# Side-chain swaps in a minibinder against a TNT domain-containing protein

The target is a TNT domain-containing protein from Bacilli.

Target sequence: MVDKAGKPITVDADLKAGQIIDRYGNSFGKFTSPVEDGNILAYDTRGLPYPESSKTYHQYEVVTDINLENVQKAYNKLSPVEQGKLANDMIKHKFSLEDIANPKSGKISKVFGAGGGTQIQLGTVVDWYEKLNLLKEVK

Starting minibinder sequence: SRRRNRRAAREILRLLRRARRLARQAKAAPKGSPARRRFKRRAYRVKRRIGDLIERYPAVLAFLSPRVNRKLNKIFDGDNNEGPSEELLDIILD

Here is the predicted structure of the unmutated complex.
């Protein structure tokens, strides 16, 4: 579902400490789904054209509420080397700390498979959220 | 099926070249212009066709190089909502 400019229509995902999200794929992607009350969204609802067997499965716990205050604190705790690497990635991939602090939620269109699952688009790849200690992988 | 997968792989490579041409044409058009929006839509439709081939012929992945498979993984990581985007252009051209 898109607006007149072709952008997806989404709302803010209000990620709170203790919430679980998951992903089919490695940590160098930014698209996840909620796990609510232990309920995992069926792979077929996630809009991926790949077979499920071609993807690894990962779950992440939100370590602290995802908001700008906490993201800024997390950035400030990074070493100068990692701060520089994140700053360079922000320029190269055109995202900001505000984007990290404001993940978006939306329904997946029926393009590949049944669609209709809820997708949470992070502001950057999971790897950075882990390095910032905003997400930690669970079993 | 081996023959079908080879044919699908050739088509995917052709479509990737077309997607790159369309993305370059979009980038050449002024930001916000109707022409840029049209080229973005066309590039998105080509992405959709590639995805349809992967969905129908999942064994095609074995007939594509690791470099092509890495590119496709980036393209299909998350922009599977029905919409073209500036981000898609950057991914295609990267």
């Amino acid at each position: 579902m898109v607006d007149k400019a072709g952008k997806p229509i989404t709302v803010d995902a209000d990620l709170k400490a203790g919430q679980i999200i998951d992903r089919y794929g490695n940590s160098f992607g930014k698209f996840t789904s909620p796990v609510e009350d232990g309920n995992i969204l069926a792979y077929d609802t996630r809009g991926l054209p790949y077979p499920e067997s071609s993807k690894t499965y990962h779950q992440y716990e939100v370590v602290t509420d995802i908001n700008l205050e906490n993201v800024q604190k997390a950035y400030n705790k990074l070493s100068p080397v990692e701060q520089g690497k994140l700053a360079n990635d922000m320029i190269k991939h055109k995202f900001s700390l505000e984007d990290i602090a404001n993940p978006k939620s939306g329904k997946i269109s029926k393009v590949f498979g049944a669609g209709g699952g809820t997708q949470i688009q992070l502001g950057t790849v999971v790897d950075w959220y882990e390095k910032l200690n905003l997400l930690k992988e669970v079993k | 099926s081996r023959r079908r997968n080879r044919r699908a792989a050739r088509e995917i490579l052709r479509l990737l070249r077309r997607a790159r041409r369309l993305a370059r044409q979009a980038k050449a058009a002024p930001k916000g212009s109707p022409a840029r929006r049209r080229f973005k839509r066309r590039a998105y439709r080509v992405k959709r066709r590639i995805g349809d081939l992967i969905e129908r012929y999942p064994a095609v992945l074995a007939f594509l190089s690791p470099r092509v498979n890495r590119k496709l993984n980036k393209i299909f990581d998350g922009d599977n909502n029905e919409g073209p985007s500036e981000e898609l252009l950057d991914i295609i051209l990267d």

All structures and binding effects described here are computed, not measured.

## The second helix

Which better describes the R48I variant: a stronger predicted binder than the starting design, or a weaker one?

A stronger one. In the binder's second helix, R48 rests against target V111, whereas I48 lies against target F112. A branched hydrocarbon probably suits this nonpolar patch better than a long, charged side chain. R48I is carried forward.

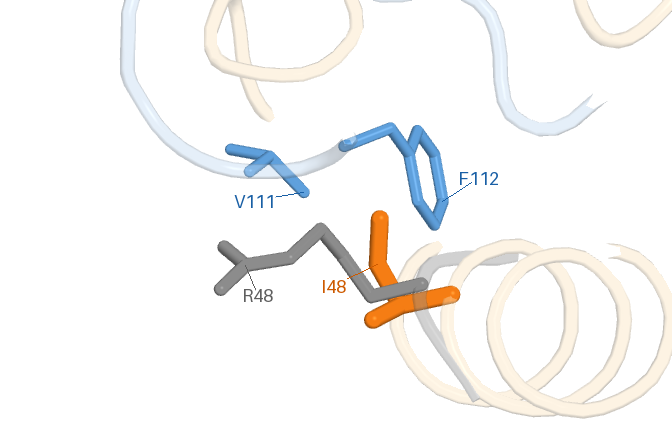
R48I is shown with the old side chain in gray, the new one in orange, and target V111 and F112 in blue. Only one of the repeated predictions is pictured each time, with dashes for its possible hydrogen bonds; the text follows the consensus of the predictions, so the two can differ.

## The helices around target Y50 and the adjoining loop

Is L72F+D77E+E82V predicted to gain affinity over the best design so far?

No, predicted affinity falls sharply. Before the swaps, binder L72 in the fourth helix hydrogen-bonds through its backbone to target Y50. In the following loop, D77 forms a salt bridge with target R23, hydrogen-bonds to the backbone of target K30 and leans on target F31, while E82 grazes target V2 and P8. The variant cannot be placed reliably, and no single swap can be blamed.

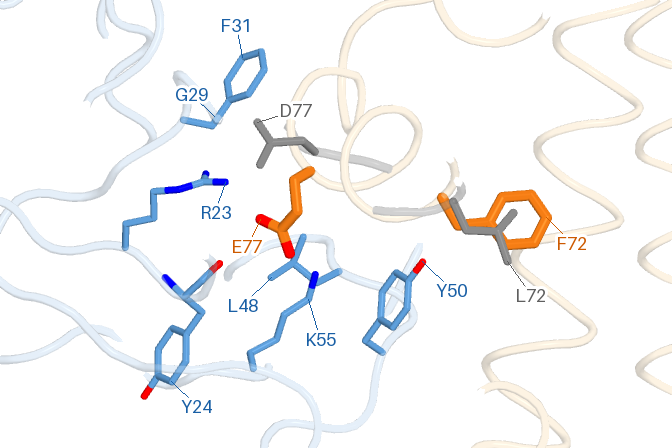
L72F and D77E are overlaid on the earlier pose, near target R23, F31 and Y50.

How about I54V: good idea or bad idea for binding?

Bad idea; modelled binding drops steeply. Binder I54, in the second helix, nestles against target P49 and Y50. Valine is just one carbon smaller, yet no dependable bound arrangement emerges, which suggests that this contact needs isoleucine's extra reach.

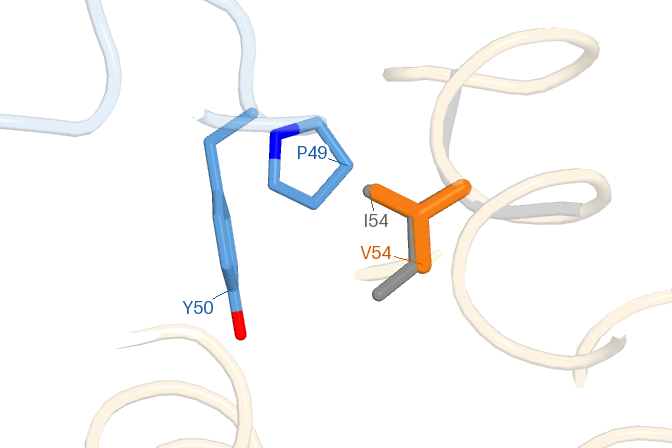
I54V is overlaid on the earlier pose beside target P49 and Y50.

Is the L61F variant expected to bind more strongly than the best design so far, or more weakly?

Much more weakly. Binder L61, in the third helix, sits against target Y50, and with phenylalanine the binder's placement becomes uncertain. Both side chains are hydrophobic, so the likely trouble is the size and rigid shape of the ring.

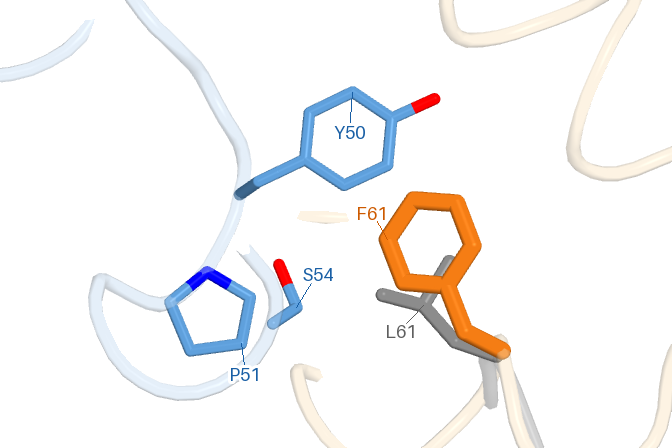
L61F is superimposed on the earlier pose with target Y50, P51 and S54.

Is N81Q a gain-of-affinity swap?

No, it greatly reduces computed affinity. Binder loop residue N81 only brushes target S109 and V111, while Q81 settles against target G106 and the binder shifts position. The longer amide may favor a poorer overall fit, although the local contacts do not explain so large a loss.

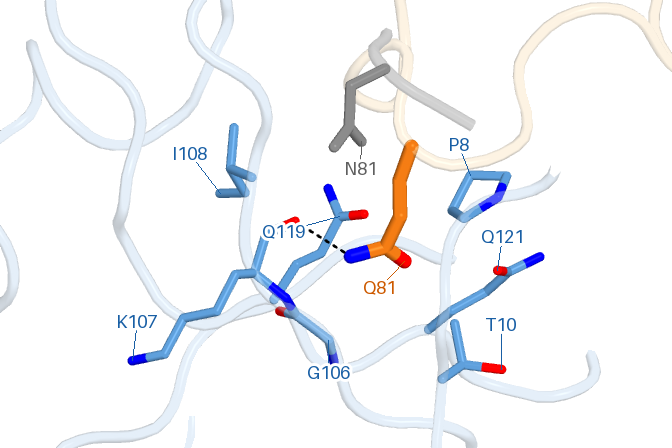
N81Q appears near target G106, K107 and I108, with the old binder laid onto the new pose.

Is E55Y+L61M+D77I a good idea or a bad one for binding?

A bad one; predicted binding is far weaker. Beforehand, binder E55 touches target F112, L61 meets target Y50, and D77 engages target R23, K30 and F31. The variant has no trustworthy pose. Isoleucine cannot keep the salt bridge, which may contribute, but the three effects cannot be separated. The best design so far still carries only R48I.

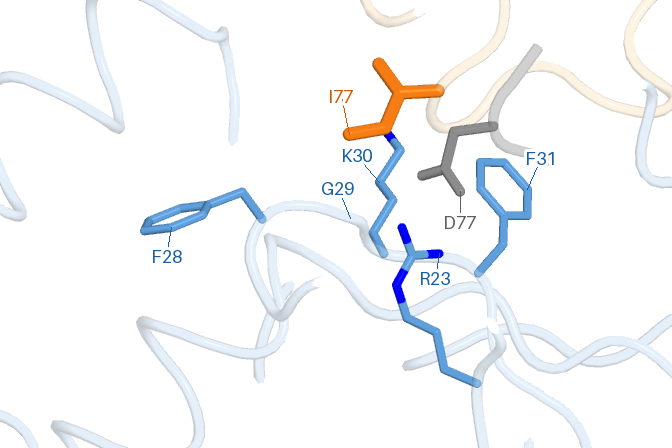
D77I is shown with target R23, K30 and F31.

## The F112 patch and the strands of the target

Which describes the D52F variant: a stronger binder than the best design so far, or a weaker one?

A stronger binder, by prediction. D52, in the binder's second helix, hardly reaches target F112, whereas F52 lies against it. An aromatic ring can cover nonpolar surface that a small carboxylate suits poorly, which plausibly explains the gain. D52F is kept alongside R48I.

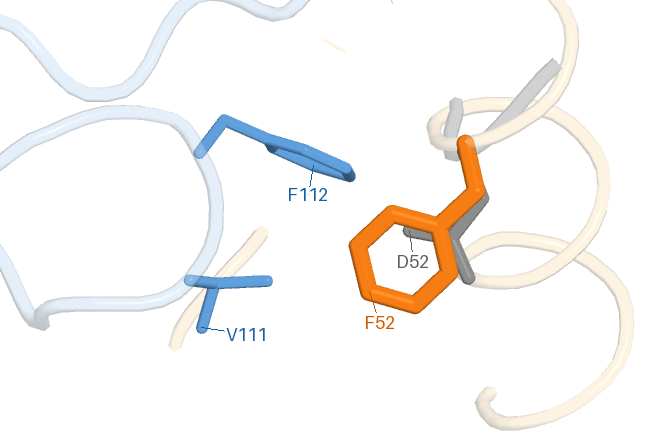
D52F is shown beside target V111 and F112.

Does A59G+N80I+E82N bring a gain in affinity?

Yes, predicted affinity improves. In the binder's loop, N80 only skims target F31, while I80 fits against target strand residues G106 and Q119 and makes a backbone hydrogen bond to Q119. Binder E82, which by now rests on target P8, becomes an asparagine that just brushes target V111. Position 59, in the third helix, has no lasting target contact before or after.

The new contacts at position 80 are a plausible cause, but no trial isolates any of these swaps. All three are carried forward.

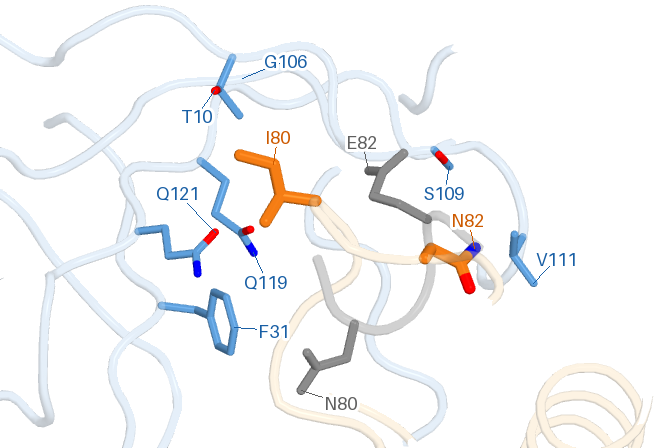
N80I and E82N appear with target F31, G106, V111 and Q119, with the old binder laid onto the new pose.

What about G51L: good or bad for binding?

Bad; computed binding drops a long way. G51, in the binder's second helix, lies just within reach of target P49 and F112, and the leucine variant finds no convincing placement. Glycine's lack of a side chain probably lets the helix approach closely, so sparse contact need not mean there is room to fill.

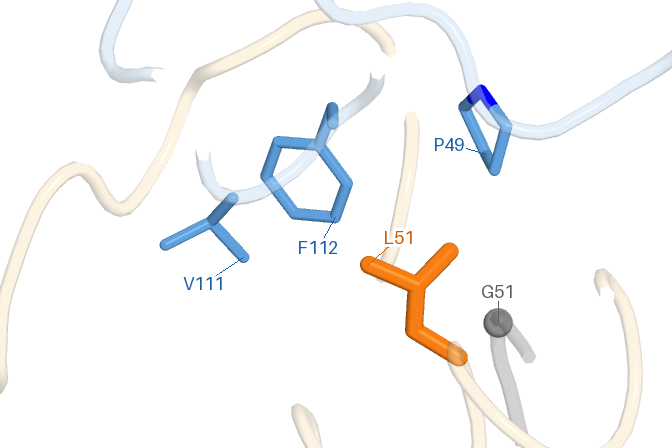
G51L is shown with target P49, V111 and F112.

Does E55A make a stronger binder than the best design so far, or a weaker one?

Neither; it is predicted to bind about equally. Binder E55, in the second helix, lies against target F112, while A55 only grazes target P49. Elsewhere, binder D79 gains a backbone hydrogen bond to target Q119. The glutamate may contribute little, or the new bond may offset its loss. E55 stays.

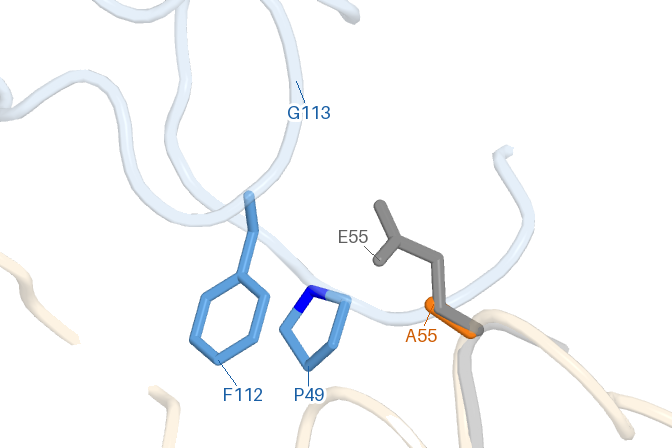
E55A is shown with target P49, F112 and G113.

Is I48L+G51I+F52Y a gain-of-affinity combination?

No, modelled affinity is far lower. In the best design so far, binder I48 contacts target V111 and F112, F52 also meets F112, and G51 sits near target P49 and F112. The variant's contacts cannot be assigned reliably. Crowding at position 51 would agree with G51L, but the other two swaps are not tested alone.

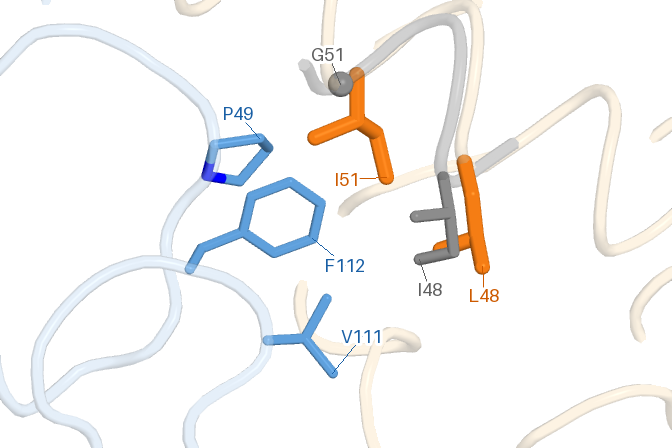
I48L and G51I are shown with target P49, V111 and F112.

## Polar contacts and loop packing

Is N73D a good idea or a bad idea for binding?

Neither, really; predicted binding holds steady. N73, in the binder's fourth helix, hydrogen-bonds to target Y50 through both backbone and side chain, and also to target K55. D73 keeps both bonds to Y50 and forms a salt bridge with that lysine. The cost of taking a charge partly out of water may cancel the added attraction. N73 is retained.

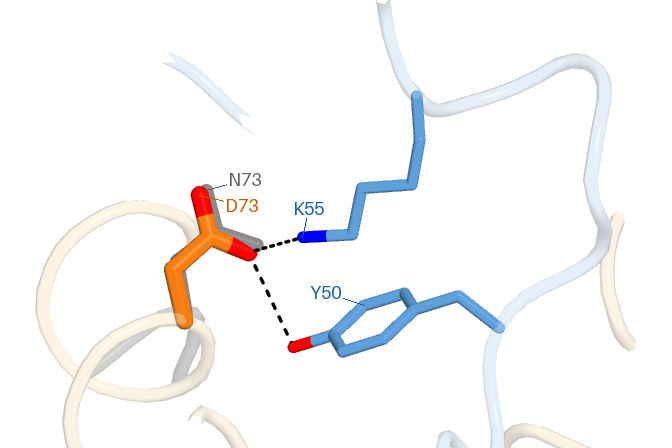
N73D is shown with target Y50 and K55.

Which better describes the I80V variant: stronger than the best design so far, or weaker?

Neither; its computed binding is comparable. Binder V80 gives up isoleucine's contacts with target G106 and Q119 and rests on target V111 and F112. Meanwhile, binder D77 regains a hydrogen bond to the backbone of target K30, and binder N81 meets target S109. The loop seems to have more than one workable arrangement. I80 stays.

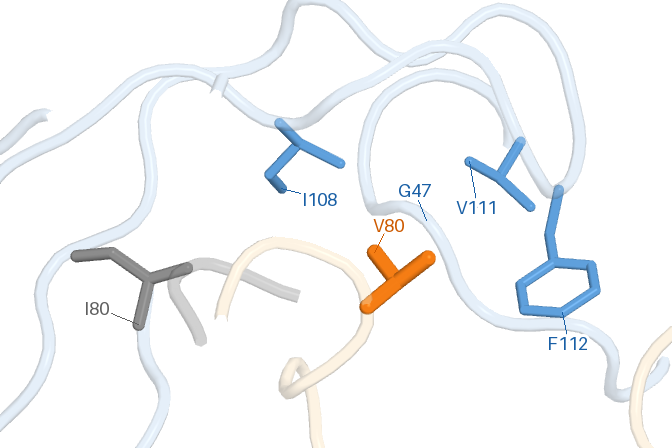
I80V appears near target I108, V111 and F112, with the old binder laid onto the new pose.

Does the E55K swap raise affinity?

No, predicted affinity is essentially unchanged. Like the glutamate, the binder's new lysine touches target F112, and it adds contact with target P49 and a hydrogen bond to the F112 backbone. Binder D77 also gains a hydrogen bond to target K30, and binder D79 to target S109 and Q119. These additions bring no clear benefit. Together with E55A, this suggests that charge matters little here, and the swap is not kept.

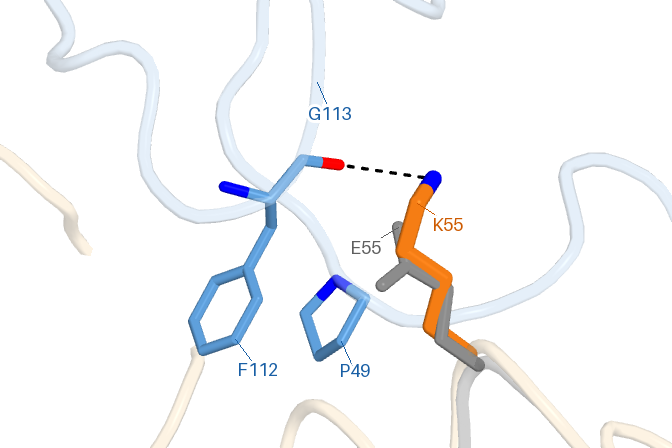
E55K is shown with target P49, F112 and G113.

And K27E: good idea or bad idea for binding?

Neither; modelled binding stays about level. K27, in the binder's first helix, sits near the similarly charged target K94. Glutamate removes that pairing but makes no persistent contact of its own. The repulsion is probably mild, since flexible lysines can move apart and be screened by water. K27 remains.

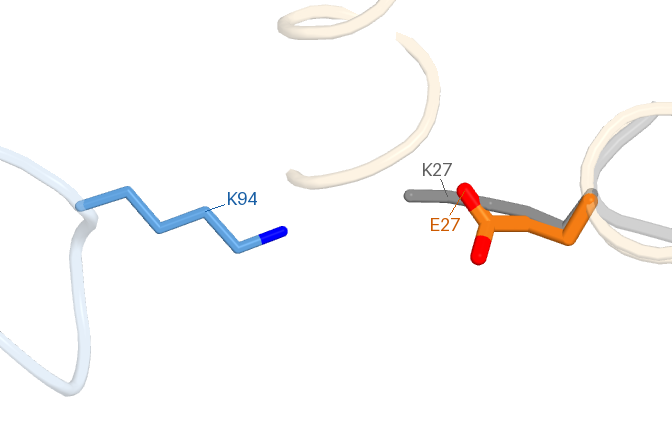
K27E is shown with target K94.

Is the I80Y variant a stronger binder than the best design so far, or a weaker one?

Neither; it is expected to bind equivalently. Binder Y80 lies against target F31 in place of isoleucine's contacts with target G106 and Q119. As with valine, one packing partner apparently substitutes for another. The swap is not carried forward.

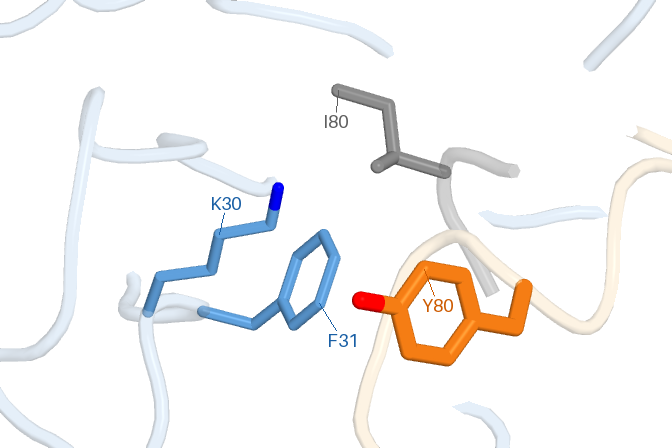
I80Y appears with target K30 and F31, with the old binder laid onto the new pose.

## The whole interface

The best design overall carries R48I+D52F+A59G+N80I+E82N. It is predicted to bind far better than the starting design, and its interface is modelled with confidence.

Its sequence: SRRRNRRAAREILRLLRRARRLARQAKAAPKGSPARRRFKRRAYRVKIRIGFLIERYPGVLAFLSPRVNRKLNKIFDGDINNGPSEELLDIILD

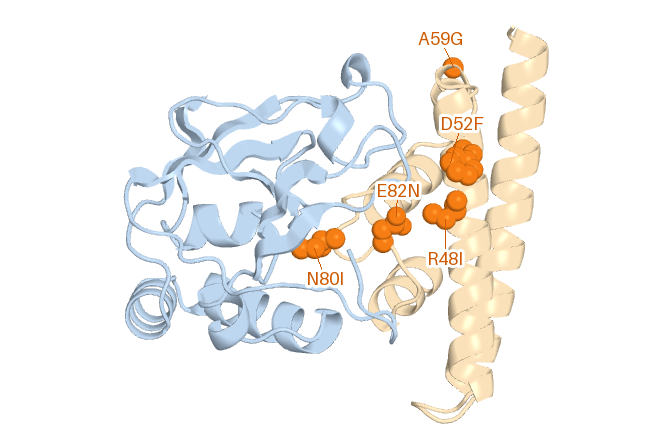
The final complex shows the target in pale blue, the binder in pale orange, and side chains that differ from the start as orange spheres.

The predictions favor hydrophobic side chains against target V111 and F112: isoleucine at binder position 48 and phenylalanine at 52. Around target P49 and Y50, they favor the particular shapes of binder I54 and L61, with glycine at 51. Binder P58 and F76 add nonpolar contacts, though neither is varied, and either asparagine or aspartate at 73 supplies hydrogen bonds to target Y50.

Acidic binder residues D77, E87 and D90 pair with target R23, K30 and K94, respectively, although their individual contributions are untested. Binder position 80 accepts isoleucine, valine or tyrosine, and reversing the charge at 27 or 55 makes little predicted difference.

The predictions argue against adding bulk at binder position 51, shortening I54, placing phenylalanine at 61 or lengthening N81 to glutamine. They also suggest caution with D77, since both combinations that replace it fare far worse.